User: A lone tyrosine sits on a loop in an otherwise helical site. The target is the crAss001_48 related protein from Aeromonas, possibly one domain of it: MTERKLYQCHKRVHAIPMTRGDYNALRNWELPANENPADEGYLVVYNQDTEAEHISWSPKAVFDEGYTEVENQHLPEWHQRMLLEHKELGARVEALDAALYGGICKDFPAPEKMRLKRQLDAMDAYLKALTARVVAASRALRAEEVL

The starting antibody Fv is: VH: QVQLVQSGAEVKKPGASVKVSCKASGYTYTSDDISWVRQAPGQGLEWMGVIRILGRTHYAQKLQGRVTMTTDTSTSTAYMELRSLRSDDTAVYYCARLETWKMDVWGQGTTVTVSS VL: DIQMTQSPSSLSASVGDRVTITCRASEDIGDELSWYQQKPGKAPKLLIYAANTLQTGVPSRFSGSGSGTDFTLTISSLQPEDFATYYCQQDFSGYTFGQGTKLEIK

This is the structural model for those sequences.
């Protein structure tokens, strides 16, 4: 009846590897006869350490498709965001670069291809600046370790 | 003041390989693209390829499979290796900094002679 | 591949002359064209990029014009140091140089 609209996720979650059976035991729920208690997955925690905290369980394949572990969790959050931004920007630069040097843009109208080249120029400049920040933050950490 | 200084002239036999170096100085090497261009005696300029930020390479189609471009960021040096040399590979080989699709700083050139 | 054809292949001129060199692309390249100067035994030197933008340090007697498929390099008053070979280069799809125009003293 109501059309399902497409939504994009952008939230961070906390998660622990946990089987279906162990999760249902944690919830004091009976496992339906048609479900396998040994199925791998994750306990997923939304809004951890807030009044809106809640949990669910996700099959491993489903969770792994949508999430990756945040790298460098020992660093301040701003530093983690900078490293992630750098990685994501690098991947986008790589994709656009490959499209422009490869065959994907071969038949594009000249004005559109020129706009994509200007976009890559801007992304390159951004990546260079962000790389310099990443390097500077890394050097500051090493300097503190020596002191 | 950016400078690119290339390795010296080479004489090679057909079937051999050559590796030309291109050392950047006068700035901190972090992310410059390096393009390679060659010029056969009495001929025009021919683009060979580029090595981009993060090490991605793009080669001229006629050289695909015979050329490899690399960098060593610790020494601010780019390298171009051309394999299975033929007599028509005799040329001056240039490195150039590629900035926003233009080659604004050039090395002095390296003469490679391929002869029996 | 985009072909770049320069005209003339060679040219004789005197100091003080106005010199025009043309470059034609085999397809529309917008403004994605550069001009280089090369003296014998030397590396090329960038003069003009984006069809009409003068590179820093290049004398104002050099100018570029055109878009699409037809491009022009102009030297308004030829100087002794301008005798060289000139190359156009497209960067719209890959990188292709024209065959060069040799400018000689008359």
């Amino acid at each position: 009846m109501t059309e399902r609209k497409l939504y994009q996720c952008h939230k961070r979650v906390h998660a622990i590897p946990m089987t279906r059976g162990d999760y249902n035991a944690l919830r004091n729920w009976e496992l339906p006869a048609n479900e396998n208690p040994a199925d791998e997955g994750y306990l997923v925690v939304y809004n951890q350490d807030t009044e809106a905290e809640h949990i669910s369980w996700s099959p491993k394949a489903v969770f792994d498709e949508g999430y990756t572990e945040v790298e460098n969790q020992h660093l301040p959050e701003w530093h983690q965001r900078m490293l992630l931004e750098h990685k994501e920007l690098g991947a986008r630069v790589e994709a656009l670069d490959a499209a422009l040097y490869g065959g994907i843009c071969k038949d594009f109208p000249a004005p559109e291809k020129m706009r994509l080249k200007r976009q890559l120029d801007a992304m390159d400049a951004y990546l260079k600046a962000l790389t310099a920040r990443v390097v500077a933050a890394s050097r500051a950490l090493r300097a503190e370790e020596v002191l | 003041q950016v400078q690119l200084v290339q390795s010296g002239a080479e004489v090679k036999k057909p079937g051999a390989s050559v590796k030309v170096s291109c050392k950047a100085s006068g700035y901190t090497y972090t992310s410059d693209d390096i393009s390679w261009v060659r010029q056969a005696p009495g001929q025009g300029l021919e683009w060979m390829g580029v090595i981009r930020i993060l090490g991605r390479t793009h080669y001229a189609q006629k050289l695909q499979g015979r050329v490899t471009m690399t960098t060593d960021t610790s020494t601010s040096t780019a390298y171009m290796e051309l394999r299975s040399l033929r007599s028509d590979d005799t040329a001056v080989y240039y490195c150039a900094r590629l900035e926003t699709w233009k080659m604004d700083v050039w090395g002095q050139g390296t003469t490679v002679t391929v002869s029996s | 591949d985009i072909q770049m054809t320069q005209s003339p292949s060679s040219l004789s001129a005197s100091v003080g002359d106005r010199v025009t060199i043309t470059c034609r692309a085999s397809e529309d390249i917008g403004d994605e064209l550069s001009w280089y100067q090369q003296k014998p035994g030397k590396a090329p030197k960038l003069l003009i990029y984006a069809a009409n933008t003068l590179q820093t340090g290049v004398p104002s007697r050099f100018s570029g014009s055109g878009s699409g498929t037809d491009f022009t390099l102009t030297i308004s008053s030829l100087q002794p140091e301008d005798f060289a070979t000139y190359y156009c280069q497209q960067d719209f799809s890959g990188y292709t140089f024209g065959q060069g125009t040799k400018l000689e003293i008359k």

What surrounds that tyrosine?

Reply: Target Y101 lies beside helices bearing acids (E94, D97, D121, D124), bases (K113, K117, R118, K128) and nonpolar residues (M114, L127). All structures and outcomes here are computed, with no experimental check. Numbering is sequential along each chain. Antibody residues are marked heavy or light, and the rest are the target's. The template is the best design so far.

User: Does predicted binding survive heavy R52->S, light D91->S and light F92->L intact?

Reply: No, it weakens. Heavy position 52, in CDR-H2, loses salt bridges to D97 and D124. In CDR-L3, light S91 keeps the backbone hydrogen bond to K117 but not the salt bridge, and light L92 trades A110 for K117. The pose shifts, and new charge pairs elsewhere apparently fail to compensate.

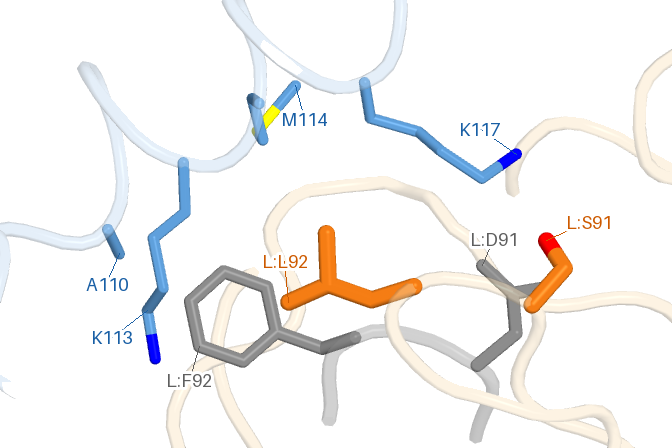
Light F92->L and D91->S near A110, K113, M114 and K117, with old side chains gray, new ones orange and target residues blue. Only one of the repeated predictions is pictured each time, with dashes for its possible hydrogen bonds; the description keeps to bonds found in a majority of the models.

User: Are heavy W101->I, light D91->N and light F92->Y bad news for binding?

Reply: Yes, the prediction is far worse. Heavy W101, in CDR-H3, packs against L100, Y101, K117 and L120 and hydrogen-bonds to D121, whereas isoleucine finds no lasting contact. Light N91 loses the K117 salt bridge, light Y92 only grazes the target, and the pose moves. No single substitution can be blamed.

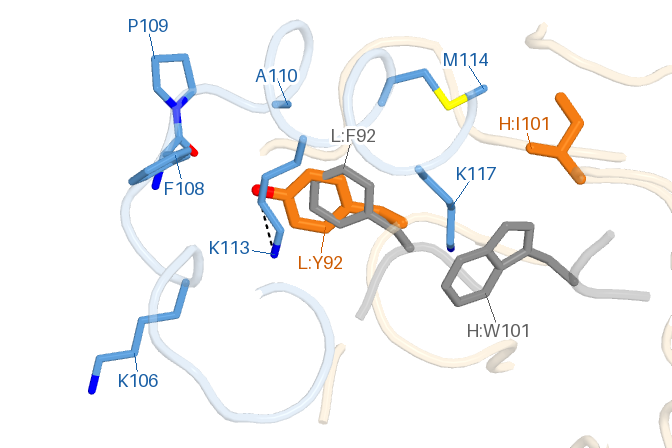
Light F92->Y and heavy W101->I near A110, K113, M114 and K117.

User: With heavy V50->F, L54->W and W101->D, is the variant stronger or weaker than the template?

Reply: Weaker, as modelled. In a shifted pose, heavy F50 loses Y101, while heavy W54 adds V93 and D124 to its L127 contact. Heavy D101 pairs with K117 but sits near D121, where repulsion may cost it.

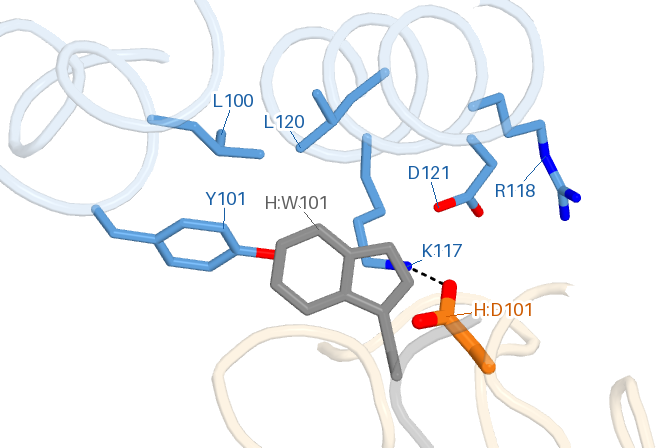
Heavy W101->D near Y101, K117 and D121.

User: Is light Y95->F likely to make the antibody stickier?

Reply: No, predicted binding is about unchanged. This CDR-L3 ring still packs against Y101 without its hydrogen bond, so the hydroxyl seems dispensable. The template stays.

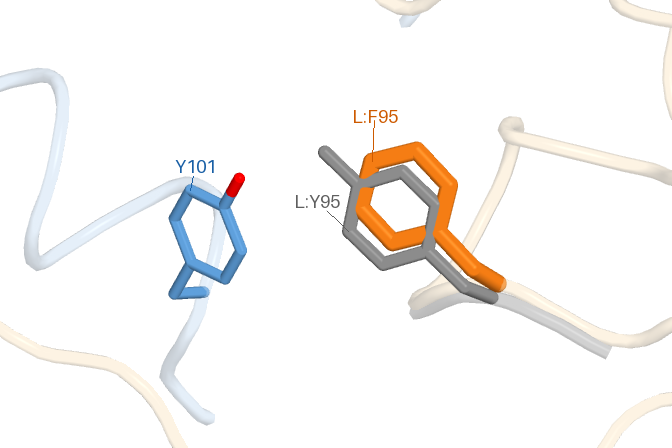
Light Y95->F beside Y101.

User: Does binding hold up under heavy H58->N?

Reply: Yes, and the prediction improves, making this the template. The smaller CDR-H2 side chain gives up its hydrogen bond and packing with D97 but keeps Y101. The pose shifts: heavy W47 meets Y101, heavy I53 reaches T131, and heavy D33 pairs with K128. That resettling may explain the gain, although heavy R52 loses D124.

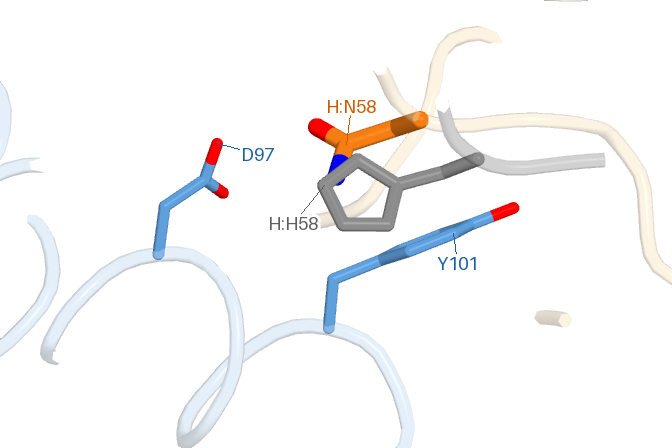
Heavy H58->N near D97 and Y101.

User: Does heavy S31->L hurt binding?

Reply: It is predicted to neither hurt nor help, and is not kept. Serine in CDR-H1 grazes K128, and leucine merely brushes K128 and T131, suggesting a peripheral position.

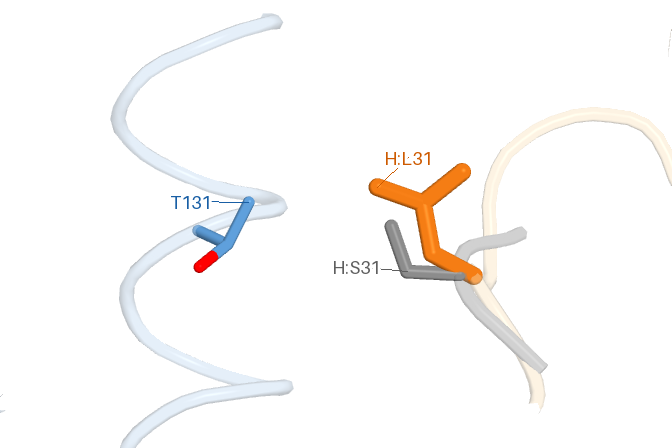
Heavy S31->L near T131.

User: Which way do heavy L54->K, heavy Y59->R and light G30->P move binding?

Reply: Toward much weaker, by prediction. In the template, heavy L54 rests on H86 and L127, the heavy Y59 backbone hydrogen-bonds to Y101, and light G30 skims M114. The variant yields no reliable pose, so its contacts cannot explain the drop.

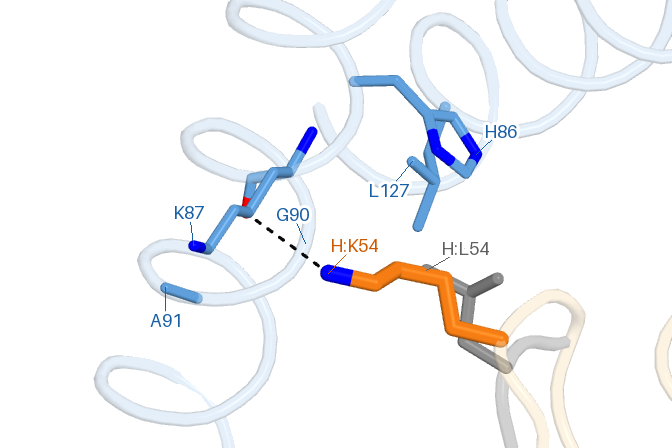
Heavy L54->K near H86, G90 and L127.

User: Should heavy S31->Y, heavy N58->W and light S93->D tighten the grip?

Reply: No, computed binding is about level, so the template stands. Heavy Y31 reaches T131 and A132, heavy W58 spreads over D97, A98, Y101 and G102, and light D93 pairs with K113. The pose shifts and heavy I53 and L54 lose T131 and H86, so gains and losses may cancel.

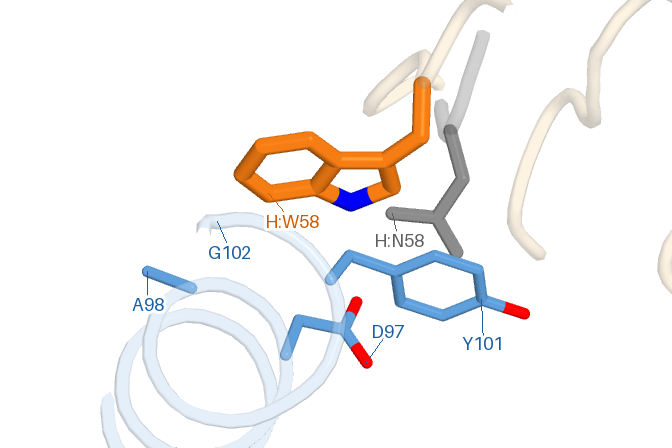
Heavy N58->W near D97, A98, Y101 and G102.

User: Does binding withstand heavy I53->V, heavy L54->F and light G94->K?

Reply: No, it is predicted to weaken greatly. The shorter heavy V53 loses K128, heavy F54 adds G90, and light K94 loses glycine's faint touch on Y101. Heavy W47 and Y59 also let go of Y101, which may matter more.

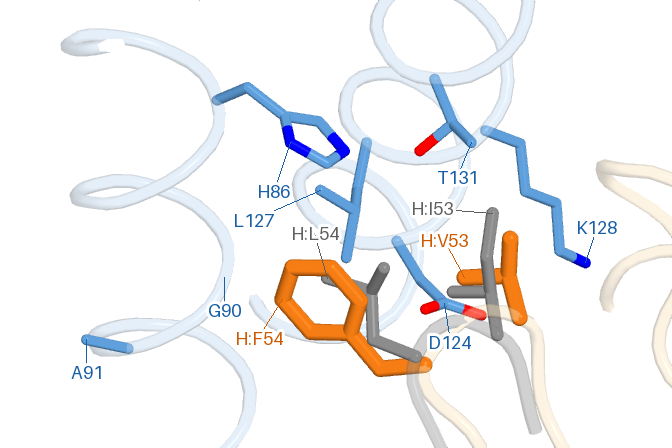
Heavy I53->V and L54->F near H86, G90, L127, K128 and T131.

User: Is heavy I53->L bad for binding?

Reply: Yes, it is modelled as weaker. Both isomers pack against L127, K128 and T131, so the contacts leave this unexplained. Isoleucine's shape may simply fit the helix better.

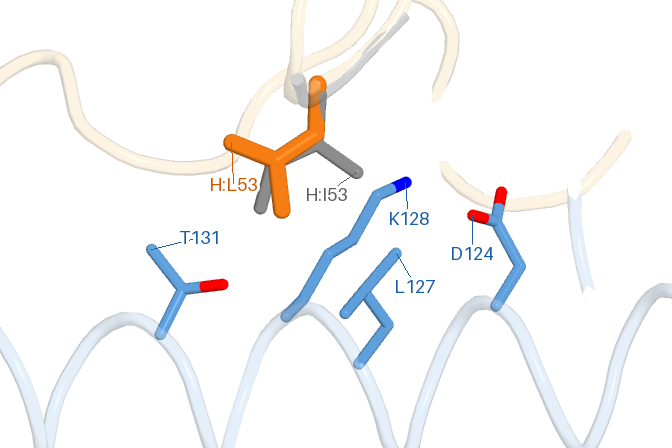
Heavy I53->L near L127, K128 and T131.

User: Is light S93->D alone stronger or weaker than the template?

Reply: Weaker, in the prediction. Serine only brushes L100 and Y101. Aspartate packs against Y101, without the earlier K113 salt bridge, and the light F92 backbone bonds to that tyrosine. Heavy W47, N58 and Y59 all lose it, apparently a poor exchange.

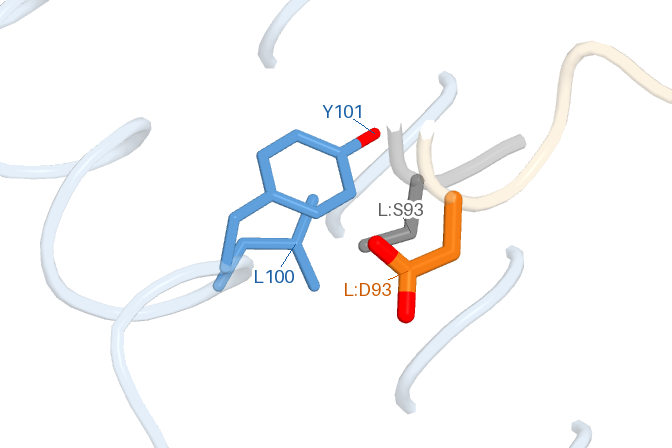
Light S93->D near L100 and Y101.

User: Are heavy L54->P, light D28->T and light S93->N likely to add stickiness?

Reply: No, less is expected. Heavy P54 loses H86, heavy I53 loses L127, and light T28 loosens the CDR-L1 contact with A110. Light N93 gains Y101 packing and a hydrogen bond to the L100 backbone, seemingly too little in return.

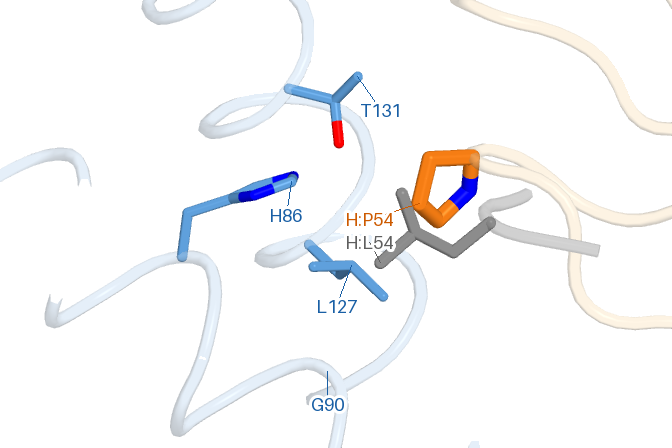
Heavy L54->P near H86 and L127.

User: Does binding come through light S93->E intact?

Reply: No, the modelled binding weakens. Like aspartate, glutamate settles against Y101 while heavy W47, N58 and Y59 lose it. The repeat suggests that an acid here disturbs the heavy chain's hold.

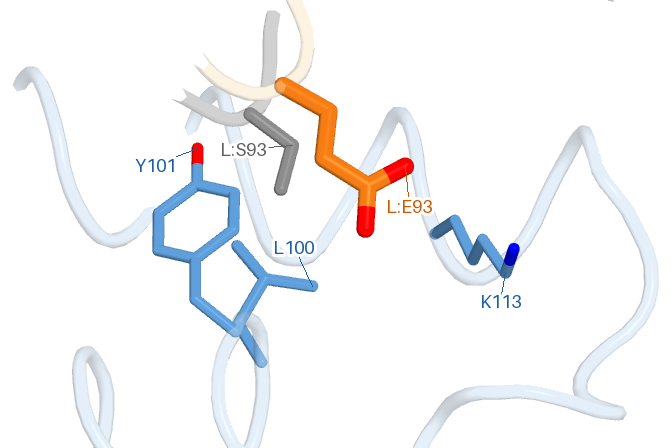
Light S93->E near L100, Y101 and K113.

User: Is light F92->W a setback?

Reply: Yes, a large predicted one. Both rings pack against K113, M114 and K117, and heavy W47 loses Y101. The extra bulk may disturb the fit, but the contacts hardly account for such a fall.

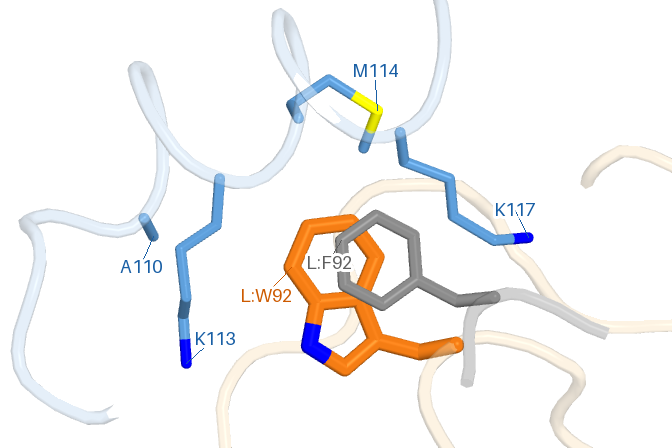
Light F92->W near K113, M114 and K117.

User: Do heavy R52->K, heavy W101->N and light E32->Y give a stronger or weaker variant?

Reply: A stronger one, as predicted, and it becomes the template. Heavy K52 forms a salt bridge with D97, which the arginine only grazes. Heavy W101 has no stable contact in the preceding template, while asparagine hydrogen-bonds to D121. Light Y32, in CDR-L1, gives up a K117 salt bridge but removes an acid near D121. It packs against M114, K117, R118 and D121 and hydrogen-bonds to the last two. Heavy N58 also bonds to D97. No variant isolates these substitutions, so the credit is shared.

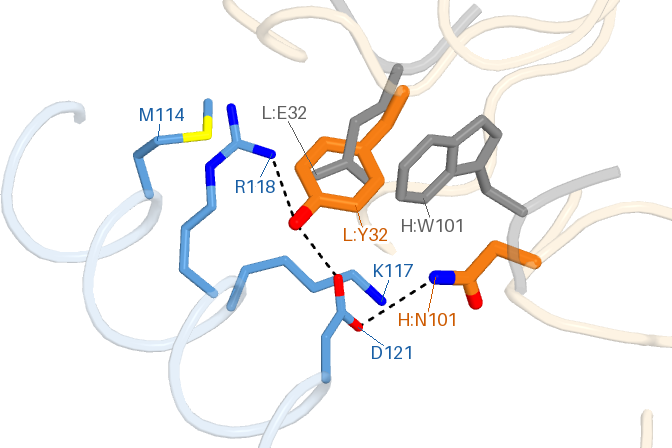
Light E32->Y and heavy W101->N near M114, K117, R118 and D121.

User: Which design is best overall?

Reply: That variant, carrying heavy R52->K, H58->N and W101->N with light E32->Y. It is predicted to bind far better than the start, with moderate confidence in the interface: VH: QVQLVQSGAEVKKPGASVKVSCKASGYTYTSDDISWVRQAPGQGLEWMGVIKILGRTNYAQKLQGRVTMTTDTSTSTAYMELRSLRSDDTAVYYCARLETNKMDVWGQGTTVTVSS VL: DIQMTQSPSSLSASVGDRVTITCRASEDIGDYLSWYQQKPGKAPKLLIYAANTLQTGVPSRFSGSGSGTDFTLTISSLQPEDFATYYCQQDFSGYTFGQGTKLEIK

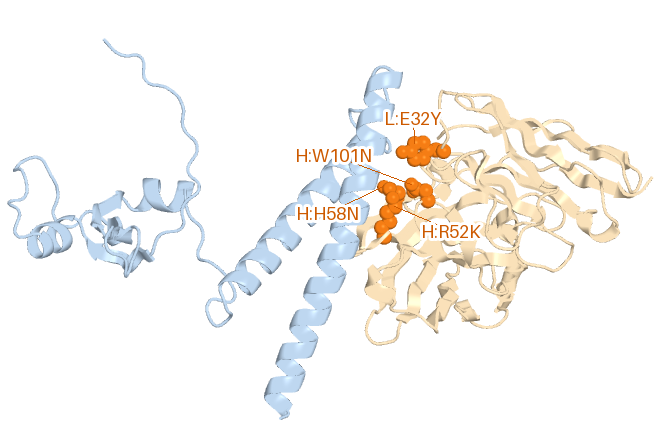
The final complex, with the target pale blue, the antibody pale orange and changed side chains as orange spheres.

User: What does this target want from a binder?

Reply: The predictions favor holding Y101 with heavy W47, a compact amide at heavy 58 and the heavy Y59 backbone. They favor bases at heavy 52 and 56 for D97 and D124, and aliphatic heavy I53 and L54 over L127. Neutral hydrogen-bonding side chains at heavy 101 and light 32 suit D121, while light F92 covers K113, M114 and K117. Acids at heavy 33, light 27 and light 31 meet K128, K113 and R118.

They disfavor acids facing D121, a lone acidic substitution at light 93, tryptophan at light 92 and even leucine at heavy 53.